Our starting design was an antibody Fv, modelled against a largely helical face of a ThiS family protein from Halobellus limi. Every structure and every verdict on binding here came from computation rather than experiment.

The target: MDVTVYGPLRSATGGKRVSVDFEGGTVRDAVDAVVAAYPRAEGHLFGDDGRLASSVRLAVDGTAAEPDDPCPADASLSIHPAMRGG

The starting design, numbered sequentially along each chain: VH: EVQLQESGPGLAKPSQTLSLTCSVTGSSVTKILVNWIRKFPGNKLEYMGYISGRGYTDYNPSLKSQISITRDTSKNHYYLQLNSVTTEDTATYYCARDKKQVDVLDVWGTGTTVTVSS VL: DIVLTQSPASLPVSLGQRATISCRASKSDDDEGVDPLHWYQQKPGQPPKPLIYLVSNLASGVPARFSGSGSGTDFTLNIHPVEEEDAATYYCQHLWAQPITFGGGTKLEIK

Modelled complex:
């Protein structure tokens, strides 16, 4: 799975475009696969309750996506991280 | 308030395994990402590695064959193990938390000094 | 590995003057976003504490006489006016490649 990351999230991945092993599932499963490969990404994407922050924006193959949407194993995932509050 | 505190043997001999503990209060080891950093004599800092809230680890490649970072969620402790130490591993060892979204090390323990000597 | 070179290694300064500390990276972040470069202050007998994050943002409780700037490979920490309590060692840190590395430190001394 090809992943494009934006903003400060790039410090967690060490680059804008990365490749992550993913067997398919939901968009949430794809995000969890990114965190497994790049654990520093967790603090940019998830709140203390373990939920994906509502300000995170996701796209699959160029189309805006929600966490429960399907994500094929060979998809291209784009992630815009939570904006820093206050 | 999150607080971190290291503890260790103070003294180790060459070829031994060094084992350090980082205790956590004010949060759970499952909710924070903790890094290990050491400061050598001469004031140089070396980043050693981390363990995430989900339990994933990553290590400085220079230490990869010697280092293990683990945790005990019931005791709320982190552990650092460094195998086959030499006198060059003499340092003050710190555990430090990443601040979410920015990854600055915002909370540090007070450090534990380990001297490796015959 | 990315090497962060701090200069000067030792910086004597008079109270009320400006202190300028340089951090130069051997390779830039090839990203047009915010550079993940941080500064830490360490006083004798204490752990490091965060001073500035993401180049120019003051950490909590840090007085406005501290400021950070820079981009690419060249970053600067400024202290103006210098106070007695600022005597410490200062470190920069990058996070745009693995392994994460620190600068060699700059010891600020009050004349």
């Amino acid at each position: 799975m090809d992943v494009t990351v934006y903003g400060p999230l790039r410090s967690a991945t060490g680059g804008k475009r990365v490749s992550v092993d993913f067997e398919g599932g939901t968009v949430r499963d794809a995000v969890d696969a990114v965190v497994a490969a790049y654990p520093r990404a967790e603090g940019h994407l998830f709140g203390d309750d373990g939920r994906l922050a509502s300000s995170v924006r996701l796209a699959v193959d160029g189309t805006a996506a929600e966490p429960d949407d399907p994500c094929p194993a060979d998809a291209s995932l784009s992630i815009h991280p939570a904006m820093r509050g206050g | 308030e999150v607080q971190l505190q290291e503890s260790g043997p103070g003294l180790a001999k060459p070829s031994q395994t060094l084992s350090l503990t980082c205790s956590v209060t004010g949060s759970s080891v499952t909710k924070i990402l903790v890094n290990w950093i050491r400061k050598f004599p001469g004031n140089k800092l070396e980043y050693m590695g981390y363990i995430s809230g989900r339990g994933y680890t990553d290590y400085n490649p220079s230490l990869k064959s010697q280092i293990s970072i683990t945790r005990d969620t019931s005791k709320n402790h982190y552990y650092l193990q460094l195998n086959s130490v030499t006198t060059e591993d003499t340092a003050t060892y710190y555990c430090a938390r990443d601040k979410k979204q920015v990854d600055v090390l915002d909370v540090w323990g007070t450090g534990t000094t380990v001297t490796v000597s015959s | 590995d990315i090497v962060l070179t701090q200069s000067p290694a030792s910086l004597p300064v008079s109270l009320g003057q400006r202190a300028t500390i340089s951090c130069r990276a051997s390779k830039s972040d090839d990203d047009e976003g915010v550079d993940p470069l941080h500064w830490y202050q360490q006083k004798p007998g204490q752990p490091p504490k965060p001073l500035i994050y993401l180049v120019s943002n003051l950490a909590s409780g840090v007085p406005a006489r501290f400021s950070g700037s820079g981009s690419g490979t060249d970053f600067t920490l400024n202290i103006h006016p210098v106070e007695e309590e600022d005597a410490a060692t200062y470190y920069c840190q990058h996070l745009w490649a693995q392994p994460i590395t620190f600068g060699g430190g700059t010891k600020l001394e009050i004349k």

Target Arg40 sat at the center, salt-bridged to heavy Asp98, hydrogen-bonded to heavy Asn35 and Tyr47, and flanked by heavy Leu33 and Tyr50. In CDR-H2, heavy Arg54 paired with target Asp32 and Glu42. CDR-H3 reached target Gly43, His44 and Asp48, while CDR-L1 met target Arg10 and Ser11.

## Variant 1

Valine in place of heavy Tyr56, arginine in place of heavy Lys100 and phenylalanine in place of light Pro36 were predicted to destabilize the complex greatly. In the parent, meaning the best design so far, the tyrosine covered target Val35, Ala36 and Pro39, the lysine paired with target Asp48, and the proline touched target Ser11. Valine may have been too small to span that helical patch, but the variant could not be placed reliably.

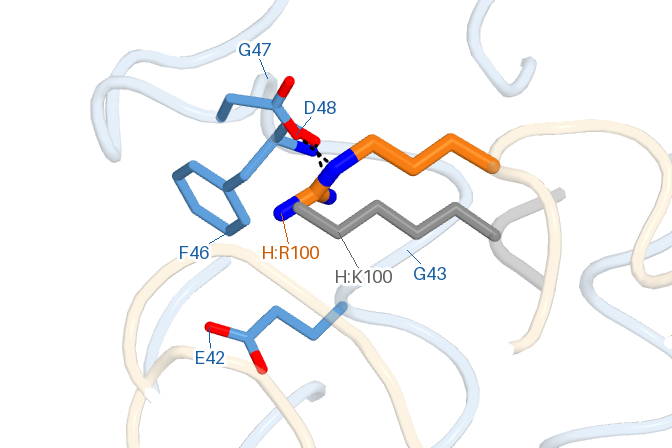
Arginine (orange) in place of heavy Lys100 (gray), with target residues including Gly43 and Asp48 in blue. These views use one predicted model apiece and draw its polar contacts as dashes; some don't hold up in repeat predictions, and the text doesn't count them.

## Variant 2

With histidine in place of heavy Tyr56, glutamate in place of heavy Asp103 and threonine in place of light Tyr53, the design came out far behind in the prediction. Heavy Asp103 had hydrogen-bonded to target His44, a geometry that a longer acid might upset, while the light framework tyrosine had no lasting contact. No dependable structure emerged to show which mutation mattered.

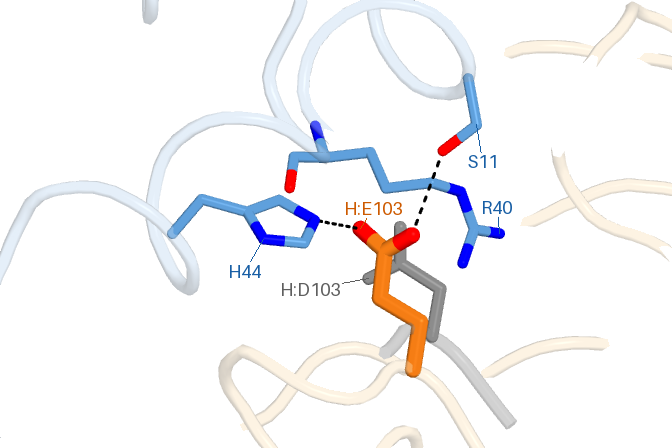
Glutamate in place of heavy Asp103, with target Ser11, Arg40 and His44.

## Variant 3

The calculation disfavored threonine in place of light Asp31, leucine in place of light Gly33 and tryptophan in place of light Tyr53. The aspartate had formed a salt bridge with target Arg10, which the glycine only grazed. Removing that negative charge was a plausible cost, though the new binding mode was uncertain.

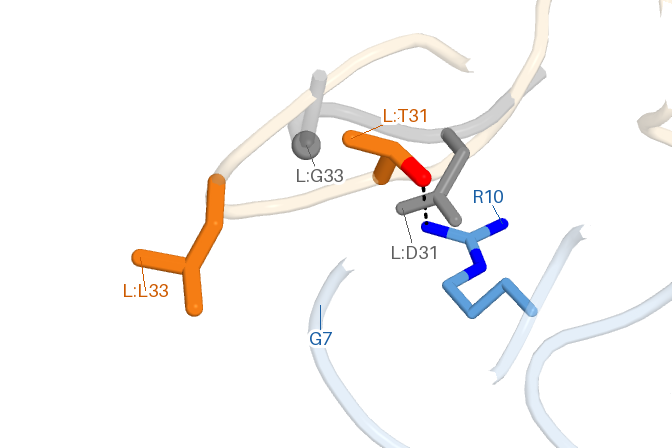
Threonine in place of light Asp31 and leucine in place of light Gly33, with target Gly7 and Arg10.

## Variant 4

Aspartate in place of heavy Tyr50, valine in place of heavy Tyr56 and isoleucine in place of heavy Lys100 were predicted to be very harmful. They removed two aromatic rings from around target Pro39, along with the charge facing target Asp48. Both packing and charge pairing probably suffered, but there was no trustworthy model to confirm it.

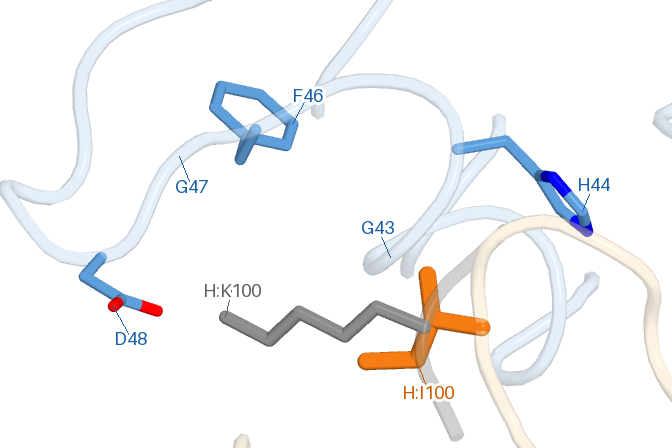
Isoleucine in place of heavy Lys100, with target Gly43, His44 and Asp48.

## Variant 5

Next came threonine in place of heavy Ser52, histidine in place of heavy Gln101 and tyrosine in place of light Leu95, a set predicted to be strongly deleterious. The glutamine's backbone had hydrogen-bonded to target His44. The serine had brushed target Pro39 and Glu42, and the leucine target Ser11 and Arg40. With the variant's placement unresolved, those modest contacts did not explain so large a drop.

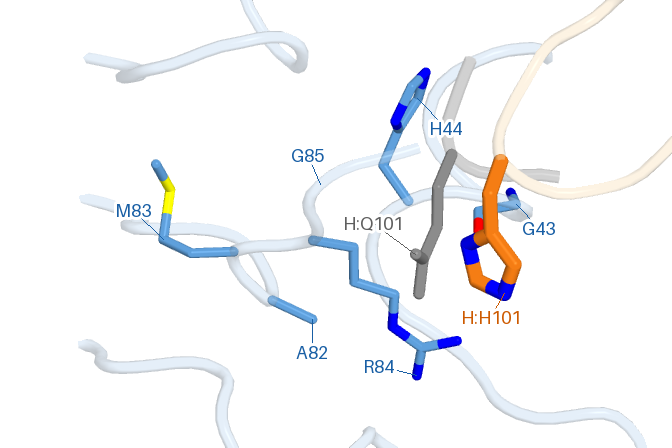
Histidine in place of heavy Gln101, with target Gly43, His44 and Ala82.

## Variant 6

Alanine in place of light Gly33, arginine in place of light Tyr53 and valine in place of light Leu95 were heavily disfavored by the calculation. None of the original residues had more than a glancing contact, and the variant found no convincing position on the target. The cause stayed unclear.

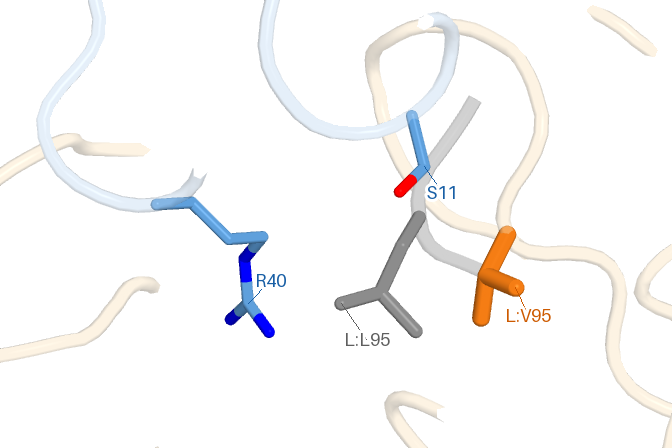
Valine in place of light Leu95, with target Ser11 and Arg40.

## Variant 7

Valine in place of heavy Leu33, asparagine in place of heavy Ser52 and aspartate in place of light Leu95 fell far behind in the prediction. The heavy leucine had rested against target Arg40, with the light one nearby. Trimming the nonpolar surroundings of that arginine may have hurt, although the modelled arrangement was too uncertain to tell. The starting design remained the parent.

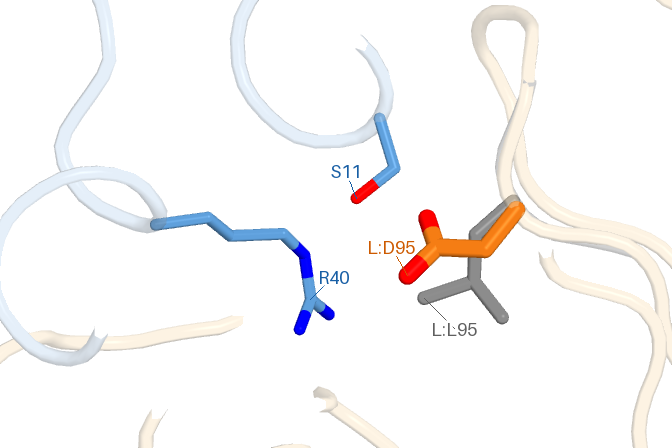
Aspartate in place of light Leu95, overlaid on the parent's pose, with target Ser11 and Arg40.

## Variant 8

Phenylalanine in place of heavy Leu33, arginine in place of heavy Gln101 and aspartate in place of light Glu32 were predicted to stabilize the complex. In CDR-H1, the new ring lay against target Glu42 and Gly43 instead of Arg40. Heavy position 101 traded its bond to target His44 for a backbone-to-backbone bond with target Gly43, and reached target Ala82. Where the light glutamate had only skimmed target Arg10, the shorter aspartate made a salt bridge, plus a hydrogen bond to the backbone of target Gly7.

Target Glu42 also lost its salt bridge to heavy Arg54, gaining hydrogen bonds with that residue's backbone and with heavy Ser52. No single mutation could take the credit, and all three passed into the new parent.

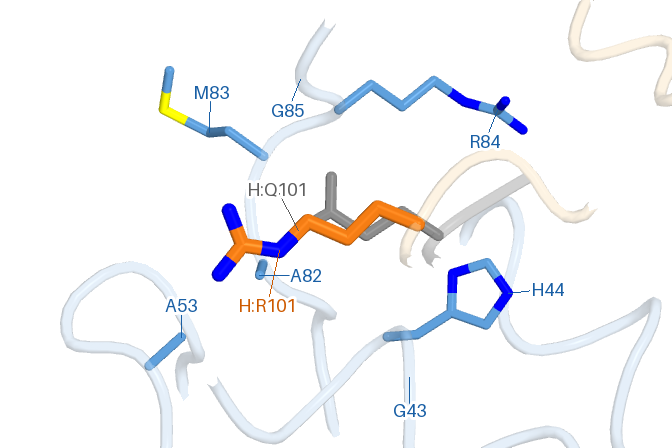
Arginine in place of heavy Gln101, with target Gly43, His44 and Ala82.

## Variant 9

Methionine in place of heavy Arg54, threonine in place of heavy Lys100 and tryptophan in place of light Val34 were predicted to be harmful. Methionine still touched target Glu42 and Phe46, but the salt bridges to target Asp32 and Asp48 were gone. The tryptophan spread over target Gly7, Pro8 and Ser11, and heavy Tyr50 gained hydrogen bonds to the target backbone. Those gains apparently could not repay the lost charge pairs.

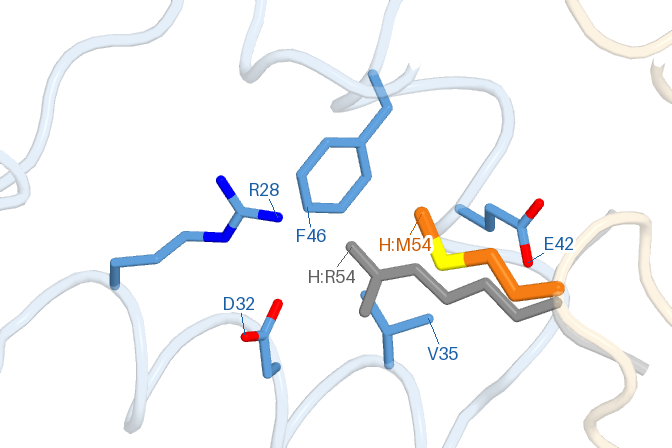
Methionine in place of heavy Arg54, with target Asp32, Glu42 and Phe46.

## Variant 10

A variant with serine in place of heavy Lys100, histidine in place of heavy Arg101 and glutamate in place of light Asp32 came out behind in the prediction. Serine touched target Gly43 but offered target Asp48 no salt bridge, and histidine met target Gly85 instead of Gly43 and Ala82. The restored glutamate lost hold of target Arg10, which paired with light Asp31 instead. That suggested an acid's length mattered here, as well as its charge.

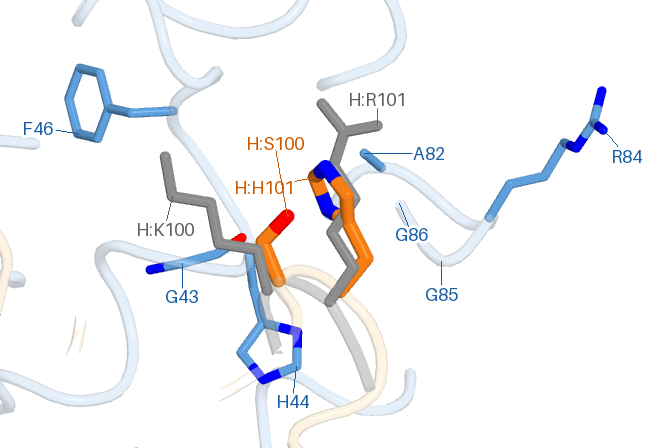
Histidine in place of heavy Arg101 and serine in place of heavy Lys100, with target Gly43, Ala82 and Gly85.

## Variant 11

Tyrosines in place of heavy Ser52, heavy Gly53 and light Asp30 were predicted to destabilize the complex severely. In the parent, both small CDR-H2 residues hydrogen-bonded to target Glu42, and the aspartate paired with target Arg10. Large rings may have crowded the loop while a useful charge disappeared, though no reliable structure showed this.

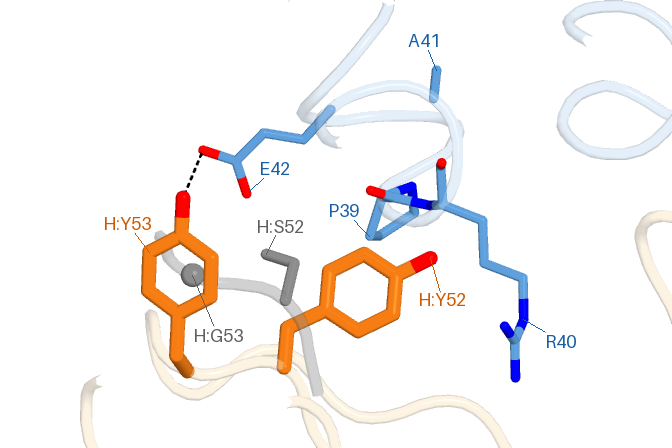
Tyrosines in place of heavy Ser52 and Gly53, with target Pro39 through Glu42.

## Variant 12

Alanine in place of heavy Gly53, aspartate in place of light Pro36 and leucine in place of light Pro99 were strongly favored by the calculation. Alanine kept the backbone bond to target Glu42, aspartate sat more firmly against target Ser11 than proline had, and light position 99 still had no consistent contact.

The clearer gains lay elsewhere in CDR-L3. Light Leu95 settled against target Ser11 and Arg40, and light Ala97 made a backbone-to-backbone bond with that serine. Meanwhile, heavy Arg54 left target Val35, and light Asp32 lost its bond to target Gly7. Perhaps removing the prolines let the light loops fit better, but no variant isolated that effect. This became the parent.

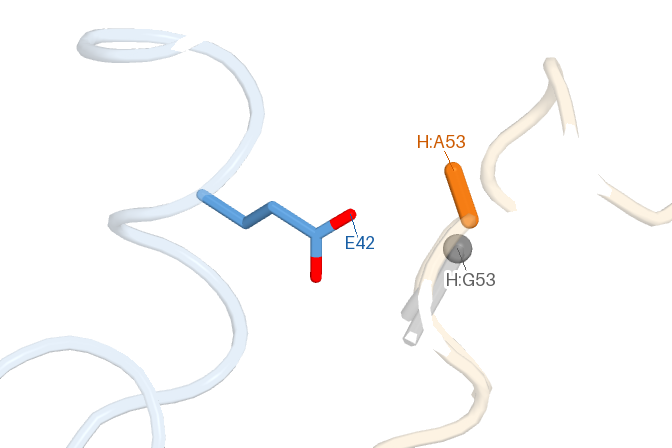
Alanine in place of heavy Gly53, with target Glu42.

## Variant 13

Arginine in place of heavy Tyr50, valine in place of heavy Lys99 and aspartate in place of heavy Arg101 were predicted to be highly deleterious. The new arginine lost the tyrosine's contact with target Pro39 and put a positive charge beside target Arg40, probably repelling it. The aspartate barely reached target Gly43 and His44, while valine gave up only a faint contact with target Gly86. Salt bridges formed elsewhere, but light Asp30 lost its own with target Arg10, and light Gln98 loosened from target Ser11 and Ala12.

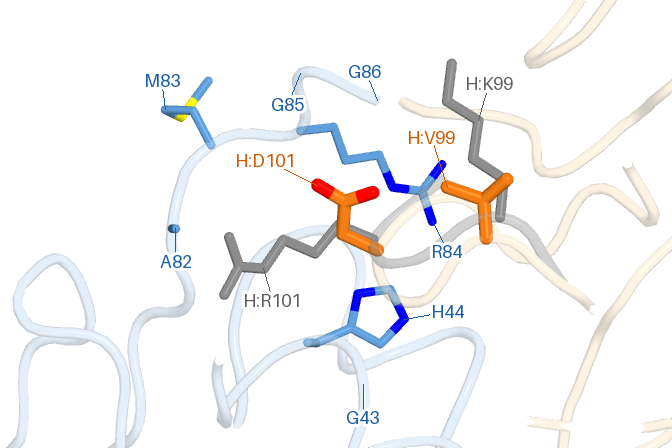
Aspartate in place of heavy Arg101 and valine in place of heavy Lys99, with target Gly43, His44 and Ala82 through Gly86.

## Variant 14

The prediction put histidine in place of heavy Arg54, glycine in place of light Asp35 and glutamate in place of light Leu95 far behind the parent. Histidine added a hydrogen bond to target Glu42 but surrendered the salt bridge to target Asp32. Glutamate stayed against target Arg40 and lost target Ser11, as did light Asp36 and Gln98. Light position 35 had no stable contact either way, so the losses at those two target sites seemed the likelier causes.

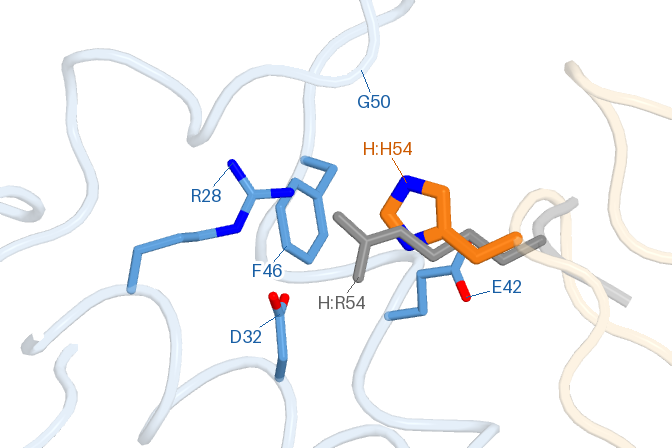
Histidine in place of heavy Arg54, with target Asp32, Glu42 and Phe46.

## Variant 15

Tyrosine in place of heavy Phe33, histidine in place of heavy Tyr50 and phenylalanine in place of light Leu95 were disfavored by the calculation. The tyrosine added a hydrogen bond to target Glu42, the phenylalanine extended to target Ala12, and light Asp36 gained a salt bridge with target Arg84. However, the smaller histidine missed target Pro39, heavy Lys100 left target Gly43, and light Gln98 lost its backbone bond to target Ser11. Those losses may have outweighed the additions.

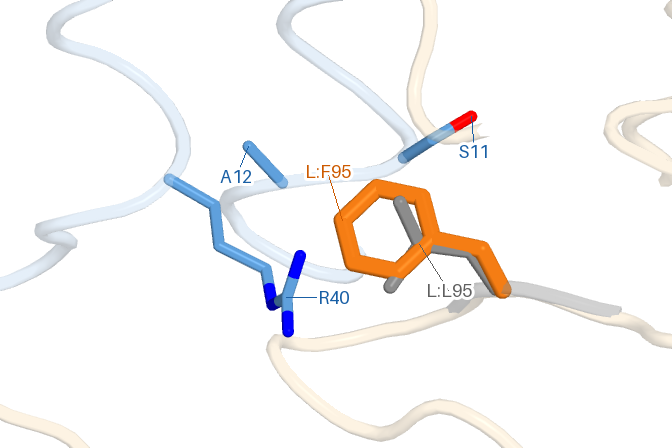
Phenylalanine in place of light Leu95, with target Ser11, Ala12 and Arg40.

## The resulting design

Variant 12 was the best overall, far ahead of the start in the prediction. It carried heavy Phe33, Ala53 and Arg101, with light Asp32, Asp36 and Leu99.

Its sequence: VH: EVQLQESGPGLAKPSQTLSLTCSVTGSSVTKIFVNWIRKFPGNKLEYMGYISARGYTDYNPSLKSQISITRDTSKNHYYLQLNSVTTEDTATYYCARDKKRVDVLDVWGTGTTVTVSS VL: DIVLTQSPASLPVSLGQRATISCRASKSDDDDGVDDLHWYQQKPGQPPKPLIYLVSNLASGVPARFSGSGSGTDFTLNIHPVEEEDAATYYCQHLWAQLITFGGGTKLEIK

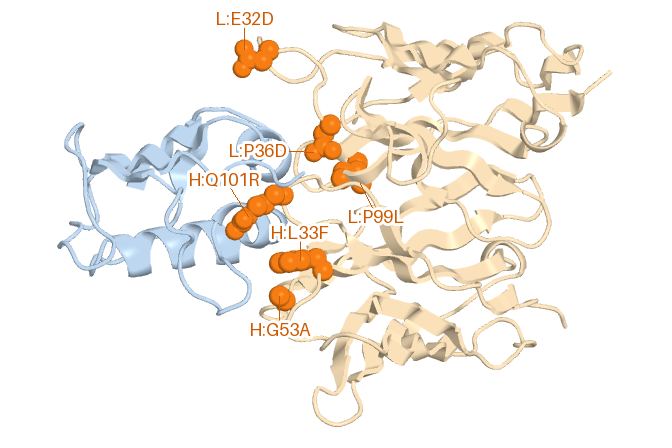
The final complex, with the target pale blue, the binder pale orange and the mutated side chains as orange spheres.

So what did this target want? The predictions favored enclosing target Arg40 with an acid at heavy 98, hydrogen-bonding groups at heavy 35 and 47, and nonpolar packing. Tyrosines at heavy 50 and 56 covered the adjoining helical surface. Around target Glu42 and Gly43, the favored design had an aromatic ring at heavy 33, small residues at heavy 52 and 53, and arginine at heavy 101.

Farther out, the predictions favored complementary charges: arginine at heavy 54 for target Asp32, lysine at heavy 100 for target Asp48, and aspartates at light 30 and 32 for target Arg10. Target Ser11 was best served by leucine at light 95 and backbone bonds from light 97 and 98.

Because mutations always came in groups, each preference remained an inference. With that caution, the predictions argued against shrinking those tyrosines, neutralizing those charges, crowding heavy 52 and 53, placing a positive charge beside target Arg40, or loosening CDR-L3 from target Ser11.